# Designing a nanobody against vacuolar protein sorting-associated protein 11 homolog

The target is the vacuolar protein sorting-associated protein 11 homolog of *Acropora digitifera*, possibly one domain of it.

Target sequence: MHHFKAGILYLYEKAKLYQQILHYHMEQNEYGHVIDTCKKYGNLDTSLWVQALSYFARRETDCRSQIMEVLSHIDRGNLMSPLLVLQNLAHNSTATLAVVKDYIIHRLQLEDELIASDERYIRQYREESEKMRKEIRELKTRCVDRATVRIEERQPIAGLASDR

Starting nanobody, numbered sequentially along the chain: EVQLAESGGGLVEPGGSLRLSCAASGRTNNIKTMGWGRQAPGKQRELVATITRRGRTKYVDSVKGRFTISRDNAKNTVYLQMNSLKPEDTAVYYCNAKIRRLFEPPTYSWGQGTQVTVSS

Predicted starting complex, target first:
């Protein structure tokens, strides 16, 4: 069946059906081929990079390196607004926190907005980053706590606030 | 992938003025800072003036008050207005762009240069 697979992809390429090629590799979870498809045909159809970002951001496996590579191409080509980038990355996943932080810092540095007197954006970004860190910490704690330890007591330190 | 094209150089008498232009093309969305450097015969290239995307400028002391850098972001073009020119301003003037891409260290692009000669 490998020759049948190659035959179908050849026909898609000949017909310029680049999205079908991309979706084929996505269905097979062939991460390297998804990226290679974007590199090969992304100048002909820029939406391929955008679709790849959404795809990798929604994977259950850790796709940090794939997200970073796709995002660097999106950034160089200015293919998505920063808001849409953040929406895709914040939708799902602890794997994206460092990528989101680096992306926000990059956009602020590029636009020179940290030098502007508008502190609202700085506060907003800090709050989003801290919220993400807190969620990650809570997920880690919940996994440990539920697995083994709290048979004793539900009078834990009783009603503690979550923050610090 | 950023190409820089300079224009506006020439011969001018002392005390005269010139306006240099530099148009950036290619993948310009990652350009952070644009500017001008110059290289006189037998000397090392020196950066003369820079301007950020928001219009913040910096100048070397030898040109403060005489040179003005400005930027048209819609055209991806930077200008250098050079007034009160002196013979020591004679040099090849190069356009410069500082490029910052996500997850990469900054890189720099230079144009091919335009000659400015100040003599009587």
């Amino acid at each position: 069946m490998h020759h049948f697979k190659a035959g179908i992809l050849y026909l898609y390429e000949k017909a310029k059906l680049y999205q079908q090629i991309l979706h084929y590799h996505m269905e097979q979870n062939e991460y390297g081929h998804v990226i290679d498809t974007c590199k090969k045909y992304g100048n002909l159809d820029t939406s391929l990079w955008v679709q790849a970002l959404s795809y990798f951001a929604r994977r259950e496996t850790d796709c940090r390196s794939q997200i970073m590579e796709v995002l660097s191409h999106i950034d160089r080509g200015n293919l998505m607004s920063p808001l849409l980038v953040l929406q895709n990355l914040a939708h799902n996943s602890t794997a994206t926190l460092a990528v989101v932080k680096d992306y926000i810092i990059h956009r602020l540095q590029l636009e020179d907005e940290l030098i502007a007197s508008d502190e609202r954006y700085i506060r907003q970004y800090r709050e989003e980053s801290e919220k993400m860190r807190k969620e990650i910490r809570e997920l880690k704690t919940r996994c440990v706590d539920r697995a083994t330890v709290r048979i004793e007591e539900r009078q834990p330190i009783a009603g503690l606030a979550s923050d610090r | 992938e950023v190409q820089l094209a300079e224009s506006g150089g020439g011969l001018v008498e002392p005390g005269g003025s010139l306006r240099l232009s530099c148009a950036a093309s290619g993948r310009t969305n990652n350009i952070k800072t644009m500017g001008w450097g110059r290289q006189a015969p037998g000397k090392q290239r020196e950066l003369v003036a820079t301007i950020t995307r928001r219009g913040r400028t910096k100048y070397v002391d030898s040109v403060k008050g005489r040179f003005t850098i400005s930027r048209d972001n819609a055209k991806n073009t930077v200008y250098l207005q050079m007034n009160s020119l002196k013979p020591e301003d004679t040099a090849v003037y190069y356009c410069n762009a500082k490029i910052r891409r996500l997850f990469e260290p900054p890189t720099y692009s230079w144009g091919q240069g335009t000659q400015v000669t100040v003599s009587s």

All structures and binding outcomes here are predicted by computation, and none comes from an experiment.

## Variant 1: p.Arg53Leu

With p.Arg53Leu in CDR2, predicted affinity decreases. The binder's Arg53 lies against target Leu110 and forms a salt bridge with Glu111. Leucine keeps some hydrophobic bulk but cannot pair with a carboxylate, which may explain the loss, although the variant cannot be placed reliably on the target. The starting design remains the incumbent, the best so far.

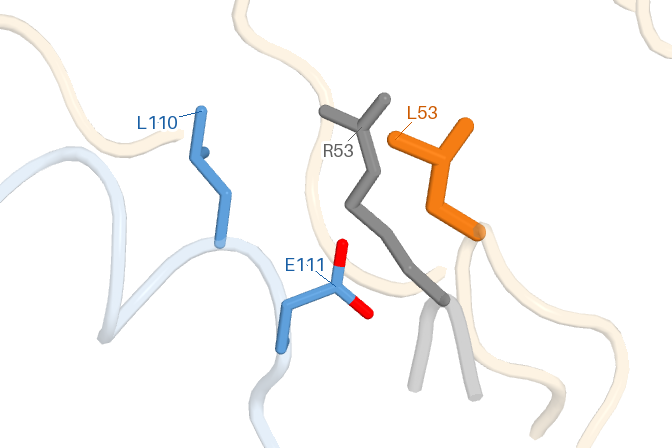
Close-up of p.Arg53Leu with target Leu110 and Glu111, showing the old side chain in gray, the new one in orange and target residues in blue. In every panel, a dashed line is a polar contact in that particular model; only those that persist from model to model count as bonds in the text.

## Variant 2: p.Asn30Arg

The CDR1 mutation p.Asn30Arg leaves predicted affinity about the same. Asn30 hydrogen-bonds to target Asp75. Arginine forms a salt bridge there, bonds to the backbone and reaches target Leu110, but it also approaches the positive Arg107. As the binder moves, Arg53 and Arg54 gain contacts while Asn29 and Thr52 lose theirs. Gains and losses appear to cancel, and the incumbent stays.

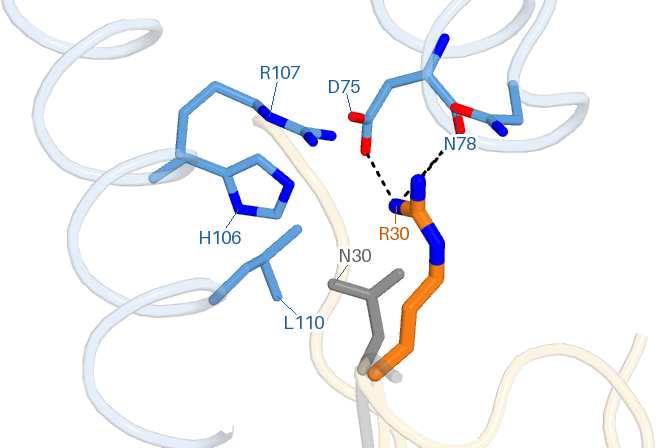
p.Asn30Arg with target Asp75, Arg107 and Leu110, the old binder superposed on the new pose.

## Variant 3: p.Arg56Gln

Predicted affinity is essentially unchanged by p.Arg56Gln in CDR2. Arg56 rests against target Ile115, whereas glutamine finds no lasting partner. Nearby, the binder trades a hydrogen bond from Arg54 to target Glu111 for one from Arg53 to Asp112. The Ile115 contact seems dispensable, and the mutation is not kept.

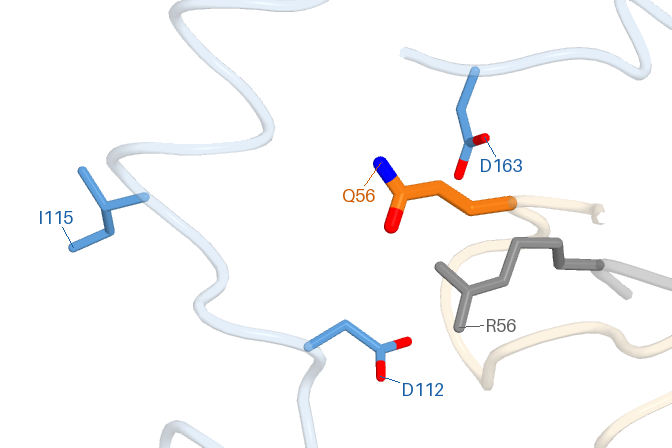
p.Arg56Gln with target Asp112 and Ile115.

## Variant 4: p.Arg101Trp

In CDR3, p.Arg101Trp is expected to enhance affinity. Both the old and new side chains lie against target Arg76. Tryptophan replaces a like-charged neighbor with a broad aromatic face, a plausibly better partner for arginine. The binder adjusts and its Leu102 loses a backbone hydrogen bond to target Asp75, but this variant becomes the incumbent.

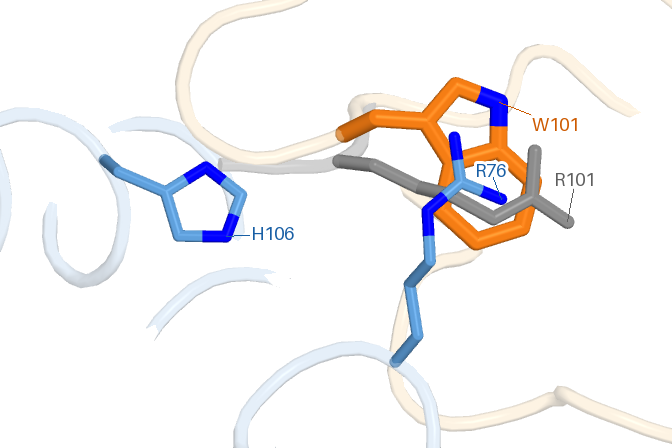
p.Arg101Trp with target Arg76 and His106, the old binder overlaid on the new pose.

## Variant 5: p.Thr52Tyr

Predicted affinity increases with p.Thr52Tyr in CDR2. Threonine touches and hydrogen-bonds to target Asp112, while the larger tyrosine leans on Glu113. The binder's Arg56 follows, exchanging a salt bridge with Asp112 for packing and a backbone hydrogen bond at Glu113, and its Arg53 gains contact with target Leu110. The benefit may come from this reseating of CDR2 as much as from the ring itself. Tyr52 is carried forward.

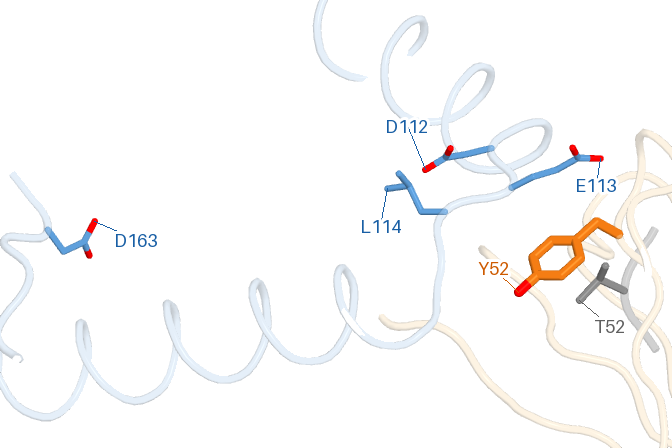
p.Thr52Tyr with target Asp112 and Glu113.

## Variant 6: p.Asn30Ile

The CDR1 mutation p.Asn30Ile is expected to reduce affinity sharply. Isoleucine's side chain cannot replace the hydrogen bond from Asn30 to target Asp75, and no dependable binding arrangement emerges. Since arginine was tolerated earlier, the position probably needs a hydrogen-bond donor more than a particular size. Asn30 stays.

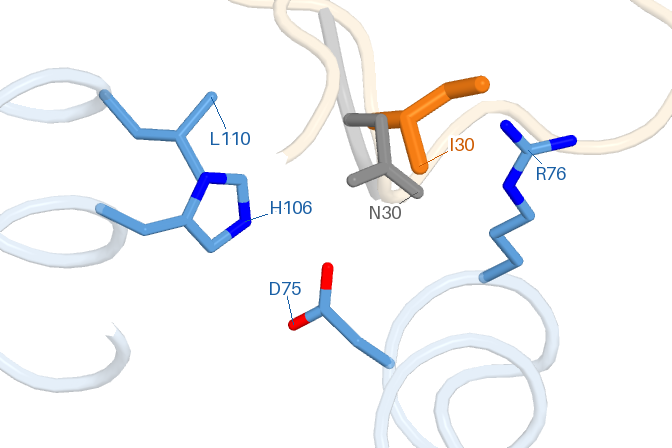
p.Asn30Ile with target Asp75 and Arg76, the variant superposed on the earlier design's pose.

## Variant 7: p.Arg100Leu

For p.Arg100Leu in CDR3, predicted affinity increases. Arg100 touches and hydrogen-bonds to target Gln109. Leucine gives up the bond but contacts both Gln109 and Leu110, suggesting that nonpolar packing is worth more on this stretch of helix. The binder's Glu104 loses its salt bridge with target Arg76 in the accompanying movement. This variant takes over as the incumbent.

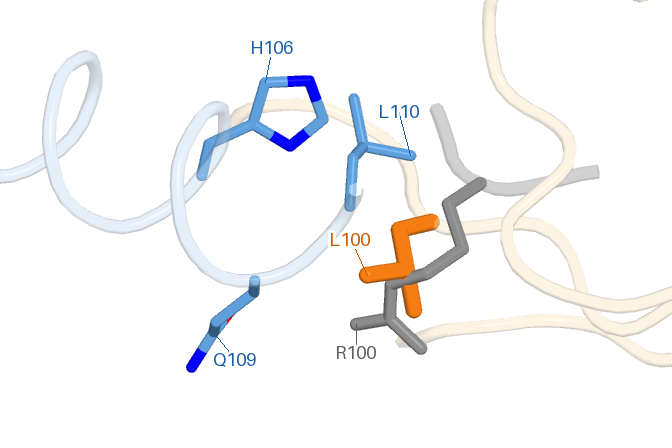
p.Arg100Leu with target Gln109 and Leu110.

## Variant 8: p.Arg27Pro, p.Gly55Leu and p.Arg56Lys

Together, p.Arg27Pro in CDR1 and p.Gly55Leu and p.Arg56Lys in CDR2 are expected to enhance affinity. Arg27 lies against target Arg76, which proline only grazes. Leu55, like the glycine before it, hardly reaches target Glu113. Lys56 preserves the packing and backbone-mediated hydrogen bonds at Glu113 but lets go of Ile115. The binder's Asn29 also gains a hydrogen bond to target Asn78.

Removing another positive charge beside Arg76 may help, but no single mutation can be credited. All three enter the incumbent.

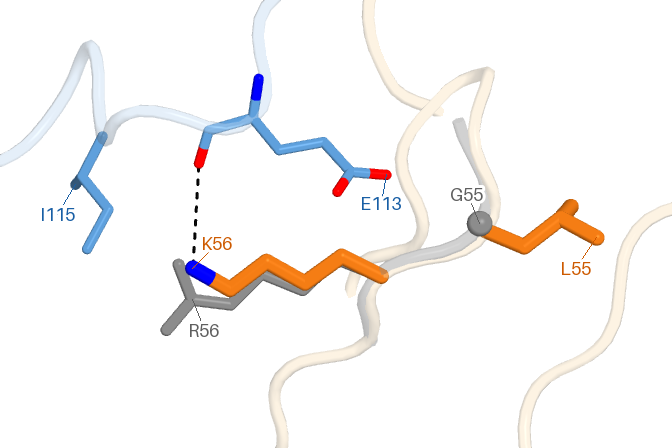
p.Arg56Lys and p.Gly55Leu with target Glu113 and Ile115, the old binder overlaid on the new pose.

## Variant 9: p.Phe103Tyr

Predicted affinity decreases steeply with p.Phe103Tyr in CDR3. Phenylalanine sits against target Met68 and Asp102; tyrosine keeps Met68 but contacts His106 instead of Asp102. Farther away, the binder's Lys32 stops packing against target Leu110, and its Tyr52 leaves Glu113. The added hydroxyl may fit poorly enough to displace the other loops. The incumbent retains Phe103.

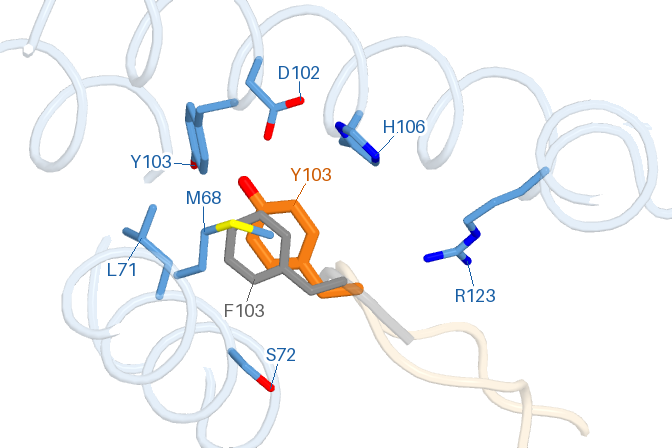
p.Phe103Tyr with target Met68, Asp102 and His106.

## Variant 10: p.Lys32Asp

A large decrease in predicted affinity follows p.Lys32Asp in CDR1. Lysine hydrogen-bonds to the backbone of target Gln109 and extends along Leu110 and Asp112. Aspartate only skims Gln109 and Leu110. The binder's Arg53 loses its salt bridge with target Glu111, although its Phe103 picks up Leu71. A short, negative side chain cannot donate the backbone bond and is probably unwelcome beside this acidic segment. The mutation is dropped.

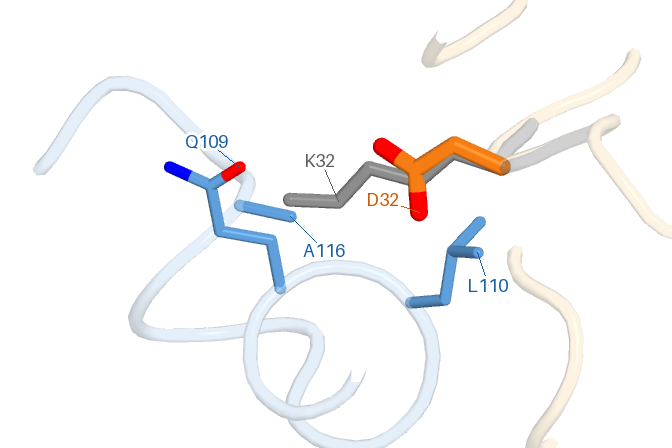
p.Lys32Asp with target Gln109 and Leu110, the old binder superposed on the new pose.

## Variant 11: p.Asn29His, p.Leu100Ser and p.Tyr108Trp

Combining p.Asn29His in CDR1 with p.Leu100Ser and p.Tyr108Trp in CDR3 is expected to reduce affinity. His29 still touches target Asn78 but lacks asparagine's hydrogen bond. Ser100 keeps target Leu110 and loses Gln109. Tyr108 only brushes target Arg120, and tryptophan holds no consistent contact. The binder's Phe103 gains target Leu71.

The losses at positions 29 and 100 are plausible causes, but their effects cannot be separated. The incumbent stands.

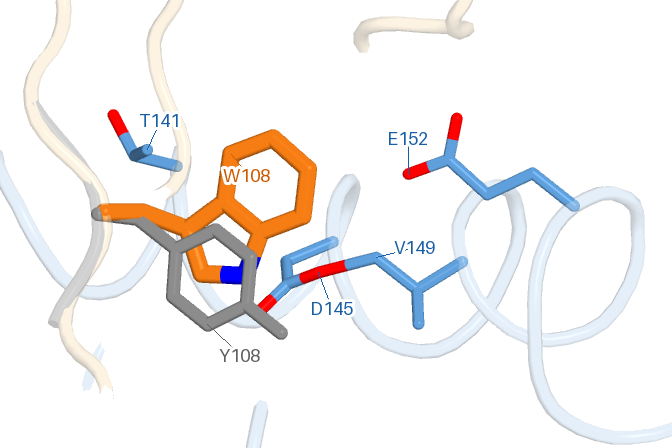
p.Tyr108Trp with target Thr141, Asp145, Val149 and Glu152, the old binder overlaid on the new pose.

## Variant 12: p.Tyr108Glu

Predicted affinity hardly changes with p.Tyr108Glu in CDR3. Tyrosine has only a marginal contact with target Arg120. Glutamate could in principle pair with that arginine, yet it forms no persistent interaction. Complementary charge nearby does not guarantee a salt bridge, and Tyr108 is retained.

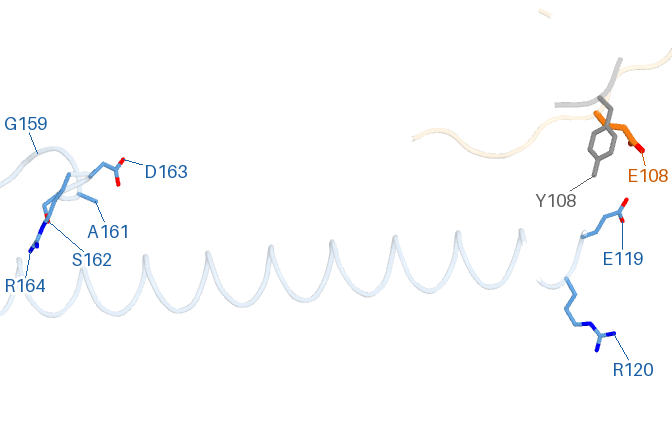
p.Tyr108Glu with target Glu119 and Arg120.

## Variant 13: p.Lys32Tyr

In CDR1, p.Lys32Tyr is expected to reduce affinity. Tyrosine keeps lysine's contact with target Leu110 but loses Asp112 and the hydrogen bond to the Gln109 backbone. The binder's Asn29 also loses its bond to target Asn78, while its Tyr52 and Lys56 stop packing against Glu113. The penalty is smaller than with aspartate, perhaps because tyrosine is uncharged and preserves some packing. Lys32 stays in the incumbent.

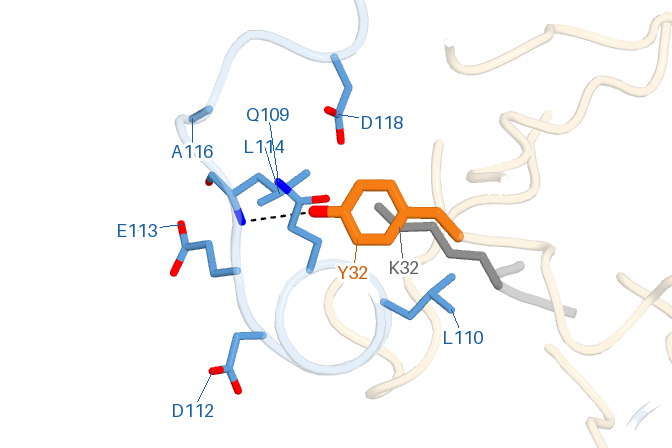
p.Lys32Tyr with target Gln109, Leu110 and Asp112.

## Variant 14: p.Asn30Val, p.Trp101Asp and p.Phe103Tyr

With p.Asn30Val in CDR1 and p.Trp101Asp and p.Phe103Tyr in CDR3, predicted affinity decreases greatly. The original residues engage target Asp75, Arg76, and Met68 with Asp102, respectively. The variant has no trustworthy placement, so its new contacts are unknown. Tyr103 was already damaging alone, and valine, like isoleucine, lacks a side-chain donor. The effect of Asp101 cannot be isolated, and none of the three is kept.

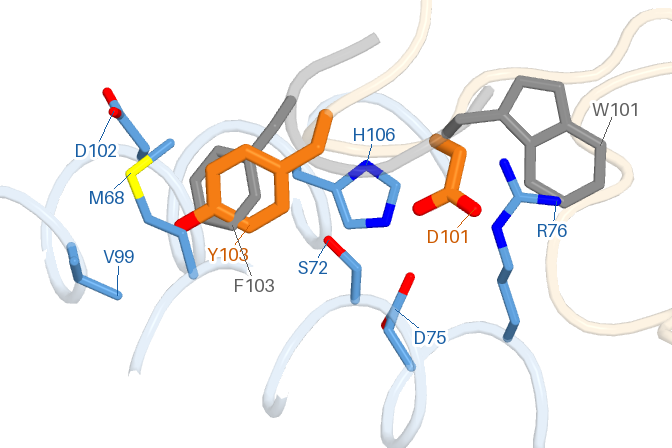
p.Phe103Tyr and p.Trp101Asp with target Met68, Arg76 and Asp102, the variant superposed on the earlier design's pose.

## Variant 15: p.Glu104Ser

The CDR3 mutation p.Glu104Ser has little effect on predicted affinity. In the incumbent, Glu104 again forms a salt bridge with target Arg76, whereas serine makes no regular contact. This bridge apparently contributes little, consistent with its loss in the favorable variant 7. The incumbent is unchanged.

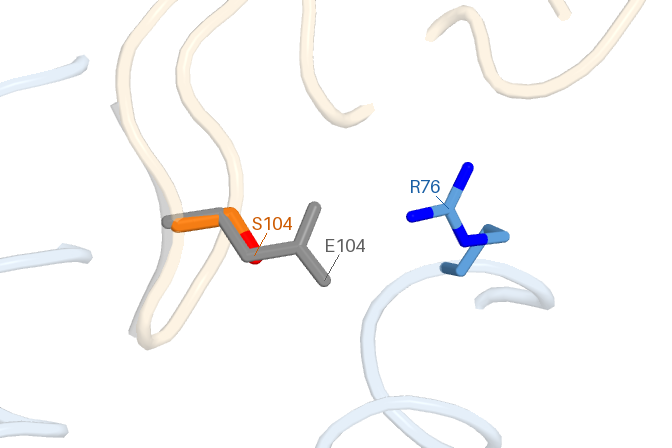
p.Glu104Ser with target Arg76.

## The final design

The best design is variant 8, which carries p.Arg27Pro, p.Thr52Tyr, p.Gly55Leu, p.Arg56Lys, p.Arg100Leu and p.Arg101Trp. Its predicted affinity is far higher than that of the starting nanobody, and its interface is modelled with confidence.

Final sequence: EVQLAESGGGLVEPGGSLRLSCAASGPTNNIKTMGWGRQAPGKQRELVATIYRRLKTKYVDSVKGRFTISRDNAKNTVYLQMNSLKPEDTAVYYCNAKILWLFEPPTYSWGQGTQVTVSS

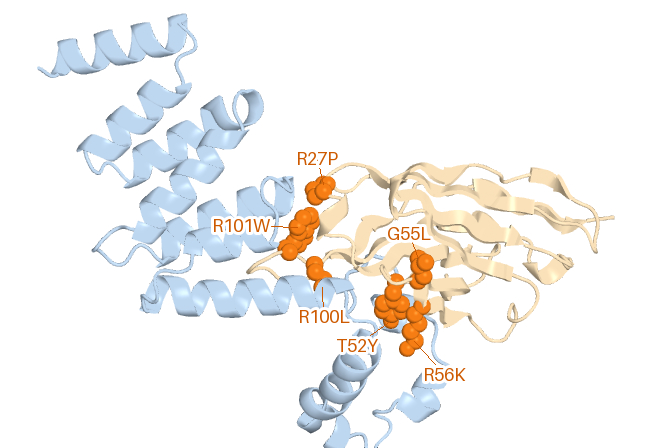
The whole final complex, with the target in pale blue, the binder in pale orange and side chains that differ from the start as orange spheres.

## What this target wants from a binder

On the target's helices, the predictions favor nonpolar and aromatic CDR3 side chains: Leu100 against Gln109 and Leu110, Trp101 against Arg76, and Phe103 against Met68 and Asp102. The binder's Leu102 spans target Leu71, Asp75, Tyr103 and His106, though it was never varied.

Around this core, they favor specific polar contacts: a donor at binder position 30 for target Asp75, Lys32 for the Gln109 backbone, and Arg53 for Glu111. Binder Tyr52 and Lys56 hold target Glu113, the latter partly through its backbone. Binder positions 104 and 108 appear more permissive, as did position 56 in the starting design.

The substitutions to avoid, according to these predictions, are aliphatic side chains at binder positions 30 and 53, aspartate or tyrosine at 32, and tyrosine at 103. Arginine at 100 or 101 is also less favored than leucine and tryptophan, respectively.